Side-chain recognition between a nanobody and an integrase catalytic region

The target was the catalytic region of an integrase from Candidatus Scalindua japonica: MPRRKKVSKVKGRRICQNRTISKPDELWELDLKYGYIHGEERFYFILIIIDVFVRYVVNYHIGLSCTGKDLVLALNIAVEKHKLDTNQLIIRSDNGSQMTSKVFIKNMESYNNEVIHELIPPATPNKNAHVEAFNSILEIEFMQVRYFHSYGQAYDETIEFIDKYNTERIHGLLNWNTPIEARKAYLNGGNLG

The starting binder was a nanobody (VHH): QVQLQESGGGLVQPGGSLRLSCAASGRIYSNDMMSWFRQAPGKEREFVATAMVGSSQIFYADSVQGRFTVSRDNAKNTVYLQMNSLKPEDTAVYYCAIMEPDDGYLEYKYWGQGTQVTVSS

Predicted starting complex, target first:
Amino acid sequence: MPRRKKVSKVKGRRICQNRTISKPDELWELDLKYGYIHGEERFYFILIIIDVFVRYVVNYHIGLSCTGKDLVLALNIAVEKHKLDTNQLIIRSDNGSQMTSKVFIKNMESYNNEVIHELIPPATPNKNAHVEAFNSILEIEFMQVRYFHSYGQAYDETIEFIDKYNTERIHGLLNWNTPIEARKAYLNGGNLG
Amino acid sequence: QVQLQESGGGLVQPGGSLRLSCAASGRIYSNDMMSWFRQAPGKEREFVATAMVGSSQIFYADSVQGRFTVSRDNAKNTVYLQMNSLKPEDTAVYYCAIMEPDDGYLEYKYWGQGTQVTVSS
């Protein structure tokens, strides 16, 4: 981990804490998953940014690589698309190598405390529970039932799965709405009916 | 620097079972993968199975699917390979490796010294 650097210090990382979340864009969780490309015998990255309140995938990165720059780009696009006026957004992740990169840390500093990163420590019962629920769905309904001949196929089908998850999958905890329906309802000042 | 130590190899009859262990020391990140490879004499090294350190993701090569099972001990940074219904073609030196992102690209940077598995009557 590049913590050393000449006298310049990486700011202490915030540890996750219990939080009450009452609306979209208060807490997002990040996770990195790998897919396998059987026909090419290699892996690809699936980076997910999910809004935990409405279980909505706000953005993602899919590629044969996933650098700190890729994470920053995906995050900045998500932040730009959402209104973050006076509200503080919390971003949670485990301690993956992308989350310890200089480019990611510098990007978090550039948000001037409007977007804050919280670390989930190793071996913690309070892990990325909402991302883990999404990852279970991705694994069971997509990864375990597909055989990918090429990266192009894997890329296209992964995007399609994520888009359908947001637009078509109903959840009991969302009062049987899809993630995008729930998000729209709350962002328009409503509640789920 | 990560160091990997395999154990559990041996001689077994066809249809038998073995359990391999790979203990890792050093810094392991949640987005790393602990993988098993094998190399038979005169053949290229081939992928067997992998488990992601920070998640439940597990992948198997087609040739071992349904016969081999990967598991991890979260407290010991140890991955196991349970090999059932062993066949003579499973005879190989089995290697443990760590795949980790290097500047965002997956790379097998650390390898163990290997443990011999021999399946013969």
């Amino acid at each position: 981990m590049p913590r050393r650097k000449k006298v310049s210090k990486v700011k202490g990382r915030r540890i996750c804490q219990n939080r009450t979340i009452s609306k979209p864009d208060e807490l997002w969780e990040l996770d990195l998953k790998y897919g396998y490309i059987h026909g090419e015998e290699r892996f690809y990255f699936i980076l997910i940014i999910i809004d935990v309140f409405v279980r909505y995938v706000v953005n993602y990165h899919i590629g044969l690589s996933c650098t700190g720059k890729d994470l920053v780009l995906a995050l900045n696009i998500a932040v730009e698309k959402h209104k973050l006026d006076t509200n503080q957004l919390i971003i949670r992740s485990d301690n993956g190598s992308q989350m310890t990169s200089k480019v990611f840390i510098k990007n978090m500093e550039s948000y001037n405390n409007e977007v804050i990163h919280e670390l989930i420590p190793p071996a913690t019962p309070n892990k990325n529970a909402h991302v883990e629920a999404f990852n279970s769905i991705l694994e069971i309904e997509f990864m375990q039932v597909r055989y990918f001949h090429s990266y192009g196929q894997a890329y296209d089908e992964t995007i399609e799965f994520i888009d359908k998850y947001n637009t078509e999958r109903i959840h009991g905890l969302l009062n049987w709405n899809t993630p995008i329906e729930a998000r729209k309802a709350y962002l328009n000042g409503g509640n789920l009916g | 620097q990560v160091q990997l130590q395999e154990s559990g190899g041996g001689l077994v009859q066809p249809g038998g079972s073995l359990r391999l262990s790979c203990a890792a020391s050093g810094r392991i990140y949640s987005n790393d993968m602990m993988s098993w490879f094998r190399q038979a004499p005169g053949k290229e090294r081939e992928f067997v199975a992998t488990a992601m350190v920070g998640s439940s993701q597990i992948f198997y090569a087609d040739s071992v699917q349904g016969r081999f099972t990967v598991s991890r001990d979260n407290a010991k940074n140890t991955v196991y390979l349970q090999m059932n219904s062993l066949k003579p073609e499973d005879t190989a030196v089995y290697y443990c490796a760590i795949m980790e992102p290097d500047d965002g690209y997956l790379e097998y940077k650390y390898w163990g010294q290997g443990t011999q598995v021999t399946v013969s009557s």

The site centred on the target's strand residues Tyr34, Tyr36, Phe43 and Phe45. This aromatic surface was bordered by the target's Ser65–Thr67 loop and by polar target residues including Lys33, Asp94, Ser97, Gln98 and Glu139. All three binder CDRs and part of the framework met the site.

All structures and outcomes were computed predictions, and none was measured. Each step modified the template, meaning the best design up to that point. Numbering is sequential along each chain and follows no antibody scheme, and residues belong to the binder unless assigned to the target.

1. G104W replaced a CDR3 glycine whose backbone was hydrogen-bonded to that of target Cys66. The binder bearing G104W was predicted to underperform the template, which was kept. It could not be placed reliably on the target. The close approach of the two backbones may have required glycine's small size or conformational freedom.

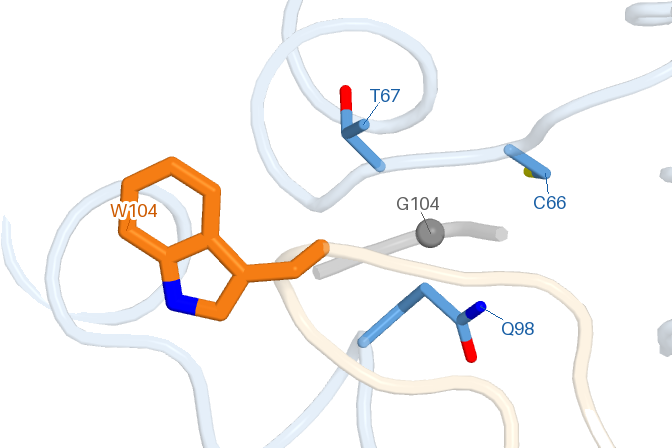
G104W is laid onto the template's pose, with the old residue in gray, the new side chain in orange and target Cys66, Thr67 and Gln98 in blue. Dashes in these pictures mark polar contacts in a single prediction; the text goes by what most predictions agree on, which may be fewer bonds.

2. Y29F and G104L altered a CDR1 tyrosine that grazed target Asn95 and the glycine paired with target Cys66. For binding, the pair was computed to be detrimental and was dropped. No dependable pose emerged. Crowding at position 104 was plausible, although the missing tyrosine hydroxyl could have contributed.

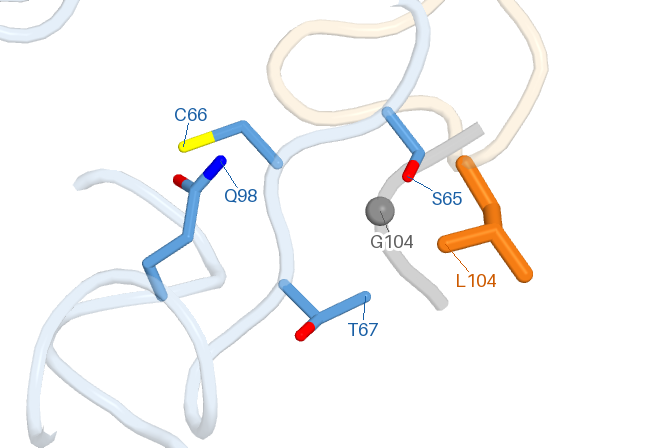
G104L is shown with target Ser65, Cys66, Thr67 and Gln98.

3. S56R changed a CDR2 serine hydrogen-bonded to target Glu139, while G104I placed a branched side chain at the contact with target Cys66. Together they yielded a looser predicted binder, and the template stood. The binding geometry was uncertain, but the loss of glycine was again a likely cause.

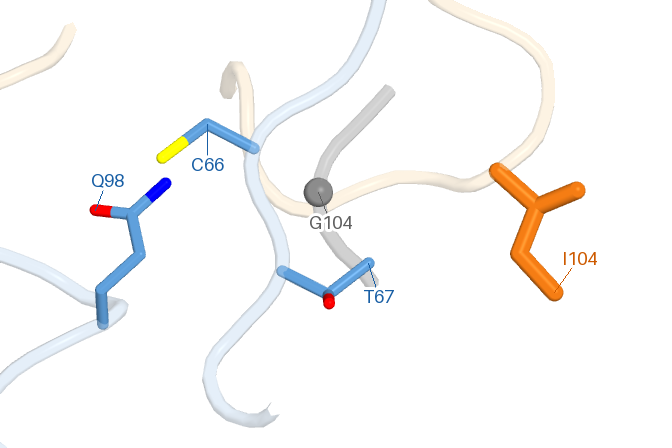
G104I is laid onto the template's pose beside target Cys66, Thr67 and Gln98.

4. N31L replaced a CDR1 asparagine that lay against target Leu32 and formed hydrogen bonds to target Ser97 and Gln98 and, through its backbone, to target Tyr34. Versus the template, the variant probably bound worse in the prediction and was set aside. Its pose was unresolved. Leucine resembles asparagine in size but lacks the amide that may have suited this polar edge.

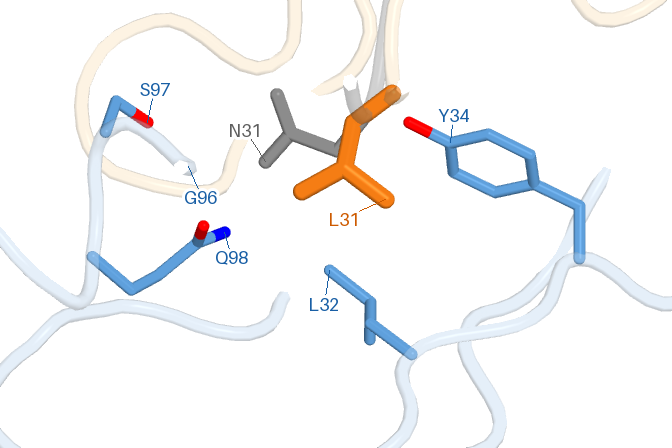
N31L is shown with target Leu32, Tyr34, Ser97 and Gln98.

5. M52V shortened a CDR2 side chain resting on target Tyr34. The binder bearing M52V was predicted to outperform the template by a wide margin and became the new template. Val52 still met target Tyr34, while the hydrogen bonds from Ser30 to target Asp94 and from Asn31 to target Gln98 disappeared. The contacts alone did not explain the gain, though compact valine may have fitted the ring better than long, flexible methionine.

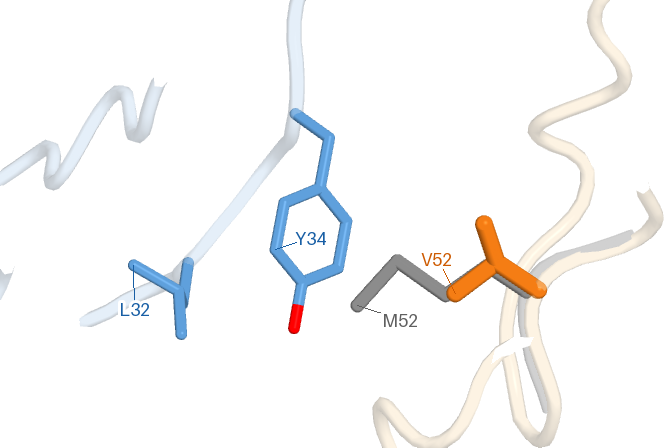
M52V is shown with target Leu32 and Tyr34.

6. R27I changed a CDR1 arginine with no stable partner, and F59Y added a hydroxyl to a CDR2 ring lying across target Tyr34, Gly35, Tyr36 and Phe43. For predicted binding, the pair was strongly detrimental and was discarded. The binder shifted and gained contacts elsewhere, including a bond from Ser56 to target Glu139. Tyr59 hydrogen-bonded to the backbone of target Tyr34 but packed only against target Tyr36 and Phe43, suggesting that accommodating the hydroxyl displaced the ring.

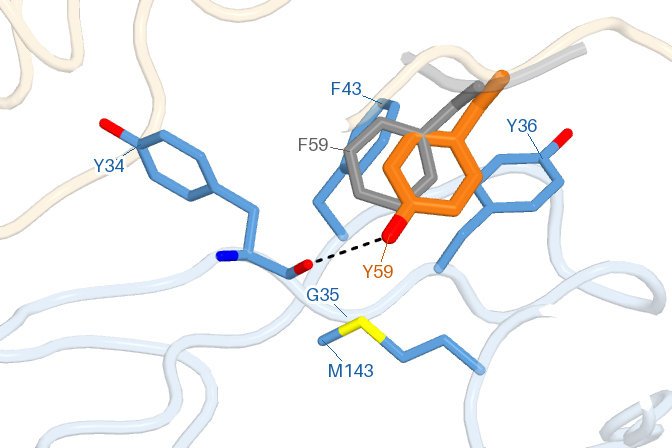
F59Y is shown with target Tyr34, Gly35, Tyr36 and Phe43.

7. R27I was next combined with S30N, at a CDR1 serine that brushed target Asp94 and Asn95. These replacements yielded a looser modelled binder and were not retained. Ile27 found no lasting partner, whereas Asn30 packed against and hydrogen-bonded to target Asp94. Asp102 reached target Ser97, but Tyr105 left target Ser65, so the CDR1 contact may have come at a cost to CDR3.

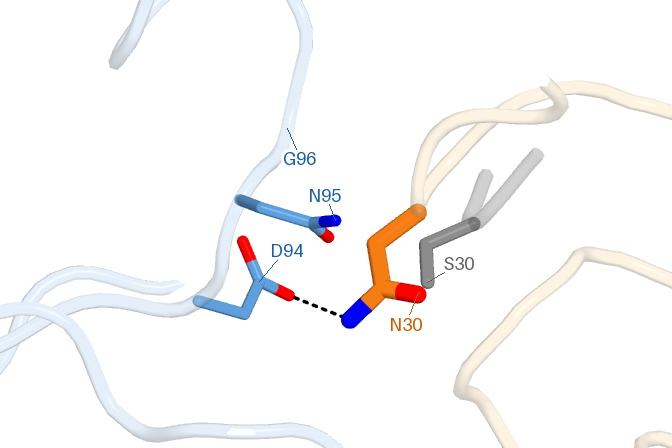
S30N is shown with target Asp94, Asn95 and Gly96.

8. Q57V replaced a CDR2 glutamine that lay along target Lys33 and Tyr34 and hydrogen-bonded to the latter's backbone. Versus the template, Q57V was predicted to bind far worse and was dropped. Val57 touched target Glu139 and Met143 instead, and Ser30 regained its bond to target Asp94. Valine apparently lacked the reach and polar group needed to hold the strand.

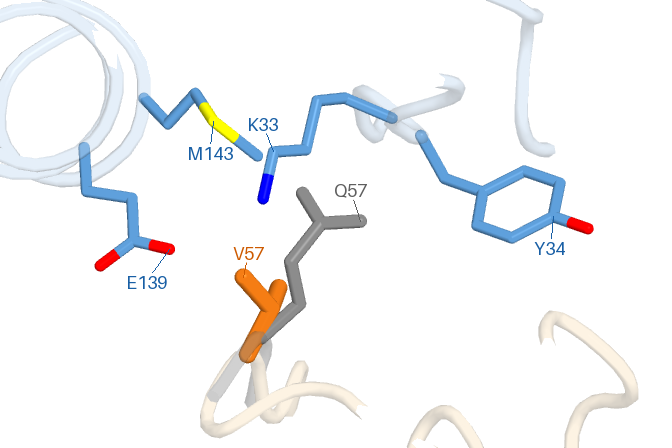
Q57V is shown with target Lys33, Tyr34, Glu139 and Met143.

9. F59Y, on the aromatic surface, was paired with L106W, at a CDR3 leucine contacting target Tyr34, Phe43 and Phe45. The binder bearing both was computed to underperform greatly, so the template remained. Tyr59 again traded packing for a bond to the backbone of target Tyr34. Trp106 met target Arg42 and Phe43, and CDR3 lost hold of target Ser65 and Cys66. The indole may have been too large, although either replacement could have caused the decline.

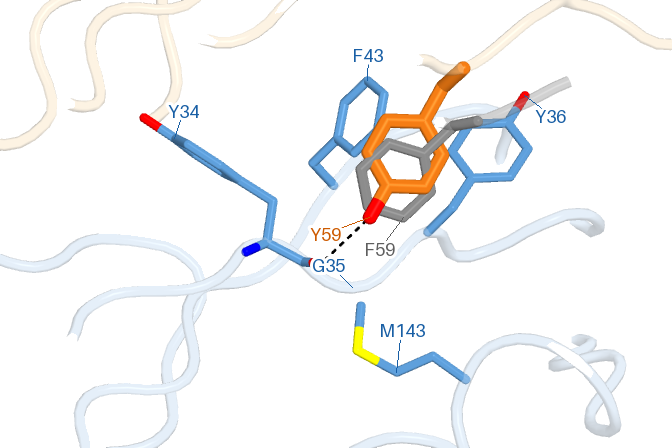
F59Y is shown among target Tyr34, Gly35, Tyr36, Phe43 and Met143.

10. Q57R altered the glutamine bonded to target Tyr34, and Y108V a CDR3 tyrosine that skimmed target Phe43. For modelled binding, the combination was strongly detrimental and was not kept. Arg57 preserved the backbone bond and formed a salt bridge with target Glu139, but lay close to target Lys33. Val108 had no stable contact. Repulsion between the positive charges may have outweighed the salt bridge, though Q57R was not tested alone.

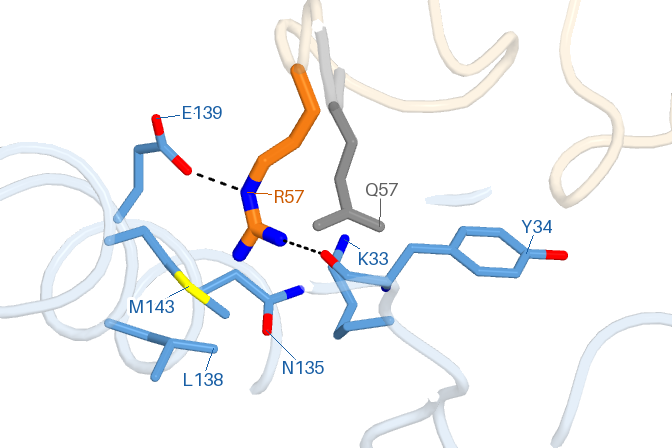
Q57R is shown with target Lys33, Tyr34 and Glu139.

11. S56G changed a serine that had no steady partner in this template, and Y108F removed the hydroxyl from the ring near target Phe43. They yielded a binder predicted to be about equivalent to the template, which was retained. Neither new residue engaged the target consistently, suggesting that both were peripheral. Added CDR1 hydrogen bonds to target Asp94, Gly96 and Ser97 brought no evident advantage.

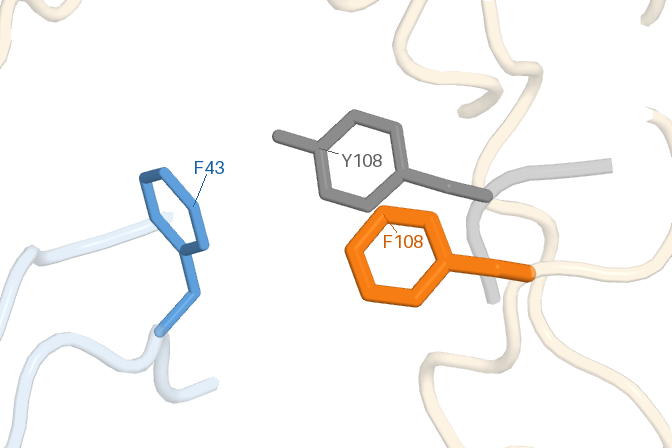
Y108F is shown with target Phe43.

12. V52L enlarged the valine on target Tyr34, while Y105H replaced a CDR3 tyrosine resting on target Ser65. Versus the template, the variant was computed to bind far worse and was discarded. No trustworthy pose was obtained. A preference for a short side chain at position 52 would fit both leucine and methionine, but the histidine could also have been responsible.

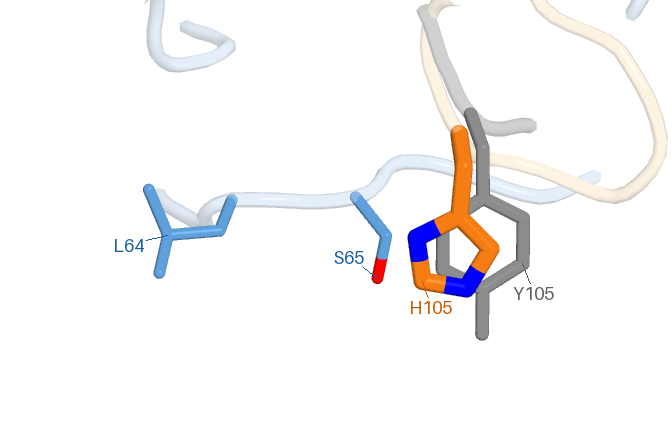
Y105H is shown with target Leu64 and Ser65.

13. G104D introduced a carboxylate at the glycine paired with target Cys66. The binder bearing G104D underperformed in the prediction, leaving the template unchanged. Asp104 made no lasting contact, Tyr105 left target Ser65, and Leu106 left target Tyr34. Since aromatic, aliphatic and acidic residues here had all accompanied declines, the constraint was probably space or backbone geometry.

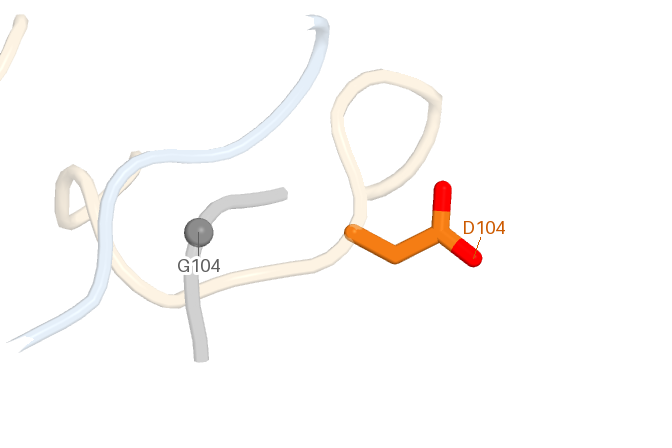
G104D is shown with the template laid onto the new pose and no target residue near enough to be drawn.

14. P101Y replaced a CDR3 proline in glancing contact with target Tyr34, Ser97 and Gln98. For predicted binding, P101Y was roughly neutral and was not adopted. Tyr101 packed against target Phe45 and Gln98 and formed hydrogen bonds with target Cys66, Ser97 and Gln98. Leu106, however, lost target Phe43, which may have offset these additions.

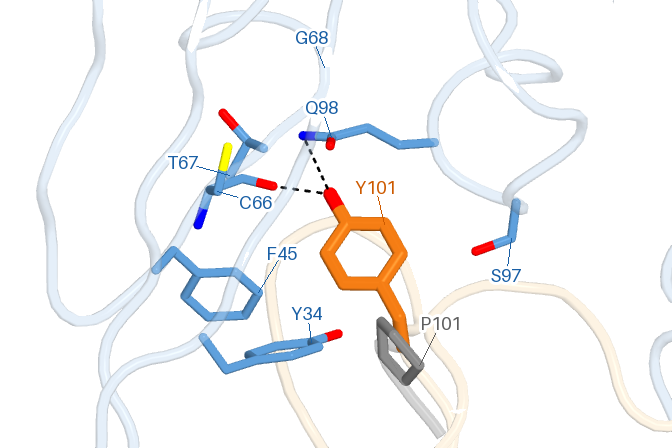
P101Y is shown with target Tyr34, Phe45, Cys66, Ser97 and Gln98.

15. S55M replaced a CDR2 serine hydrogen-bonded to target Lys33. Applied to the template, it yielded a looser predicted binder and was dropped. Met55 lay against target Leu32, a nonpolar contact that apparently did not repay the lost bond.

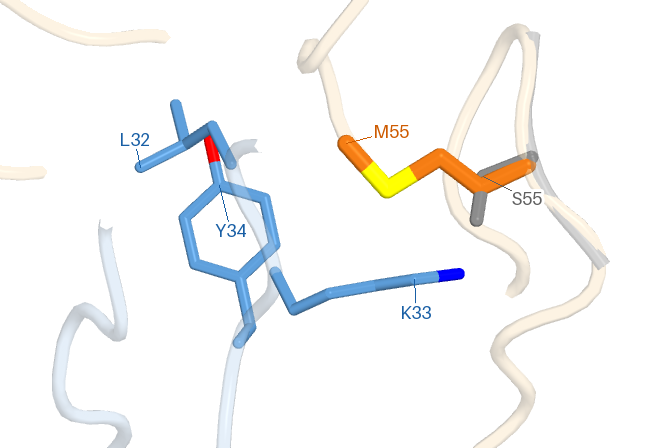
S55M is shown with target Leu32, Lys33 and Tyr34.

16. Q57Y and F59Y changed the glutamine bonded to target Tyr34 and the phenylalanine packed against that same residue. Versus the template, the variant was expected to bind far worse and was not kept. Its placement was too uncertain to assign contacts. Two tyrosines may have crowded the strand, and the result agreed with the earlier declines involving either position.

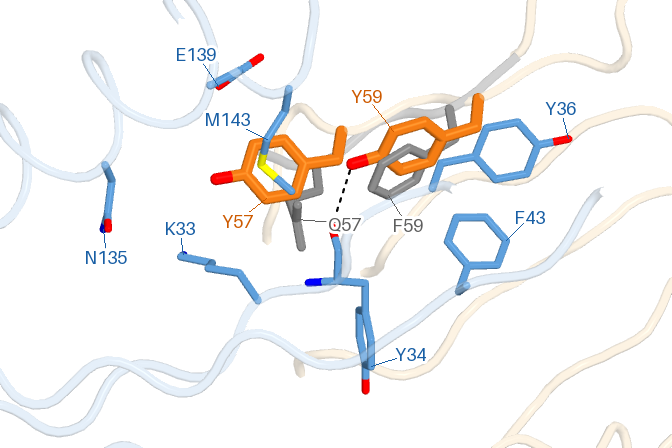
Q57Y and F59Y are shown with target Lys33, Tyr34, Tyr36, Phe43 and Glu139.

17. S30I and P101V put branched, nonpolar side chains in place of the serine that brushed target Asp94 and Asn95 and the proline that grazed target Tyr34, Ser97 and Gln98. The binder bearing both was predicted to outperform the template and succeeded it. Ile30 only skimmed target Asp94, while Val101 packed against target Phe45. Unlike tyrosine, valine did so with Leu106 still on target Phe43. This may explain the gain, although neither replacement was tested alone.

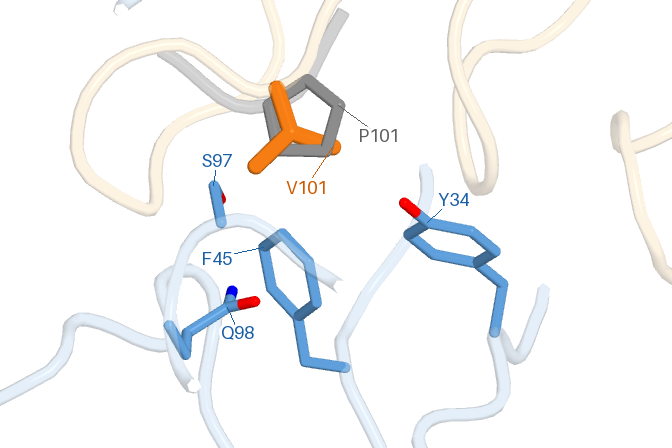
P101V is shown with target Tyr34, Phe45, Ser97 and Gln98.

The best design carried S30I, M52V and P101V. It was predicted to bind far better than the starting nanobody, and its interface was modelled with moderate confidence.

Its sequence was: QVQLQESGGGLVQPGGSLRLSCAASGRIYINDMMSWFRQAPGKEREFVATAVVGSSQIFYADSVQGRFTVSRDNAKNTVYLQMNSLKPEDTAVYYCAIMEVDDGYLEYKYWGQGTQVTVSS

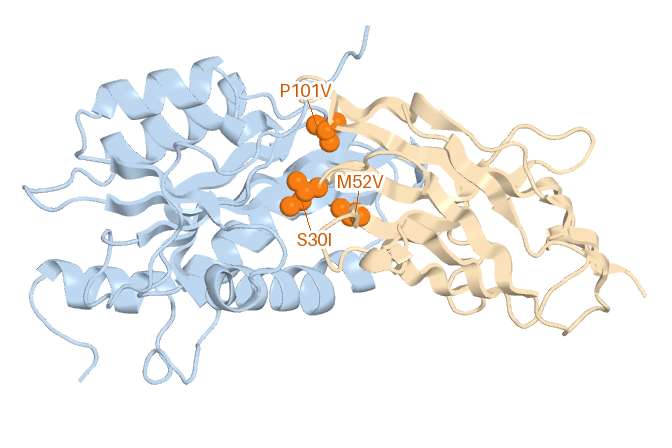
The final complex is shown with the target in pale blue, the binder in pale orange and the side chains that differ from the start as orange spheres.

The predictions favored a binder that covered the target's aromatic surface with closely fitted nonpolar side chains. Met33, Phe47, Thr50, Val52, Phe59, Met99, Val101 and Leu106 together covered target Tyr34, Tyr36, Phe43 and Phe45, and compact valine at position 52 gave the only gain traceable to a single replacement. The favored polar contacts ran from Gln57 to the backbone of target Tyr34, from Ser55 to target Lys33, and between the backbones of Gly104 and target Cys66. Asparagine was probably preferable to leucine at position 31.

The predictions disfavored a side chain at position 104, methionine at 52 or 55, and the loss of glutamine at 57. Tyrosine at 59 appeared only in paired replacements, but each pair fared far worse, as did those containing Leu52 with His105, or Trp106. Extra hydrogen bonds at the rim, particularly to target Asp94, brought no evident improvement, and new contacts were of little predicted value when the central packing or backbone pairing was disturbed.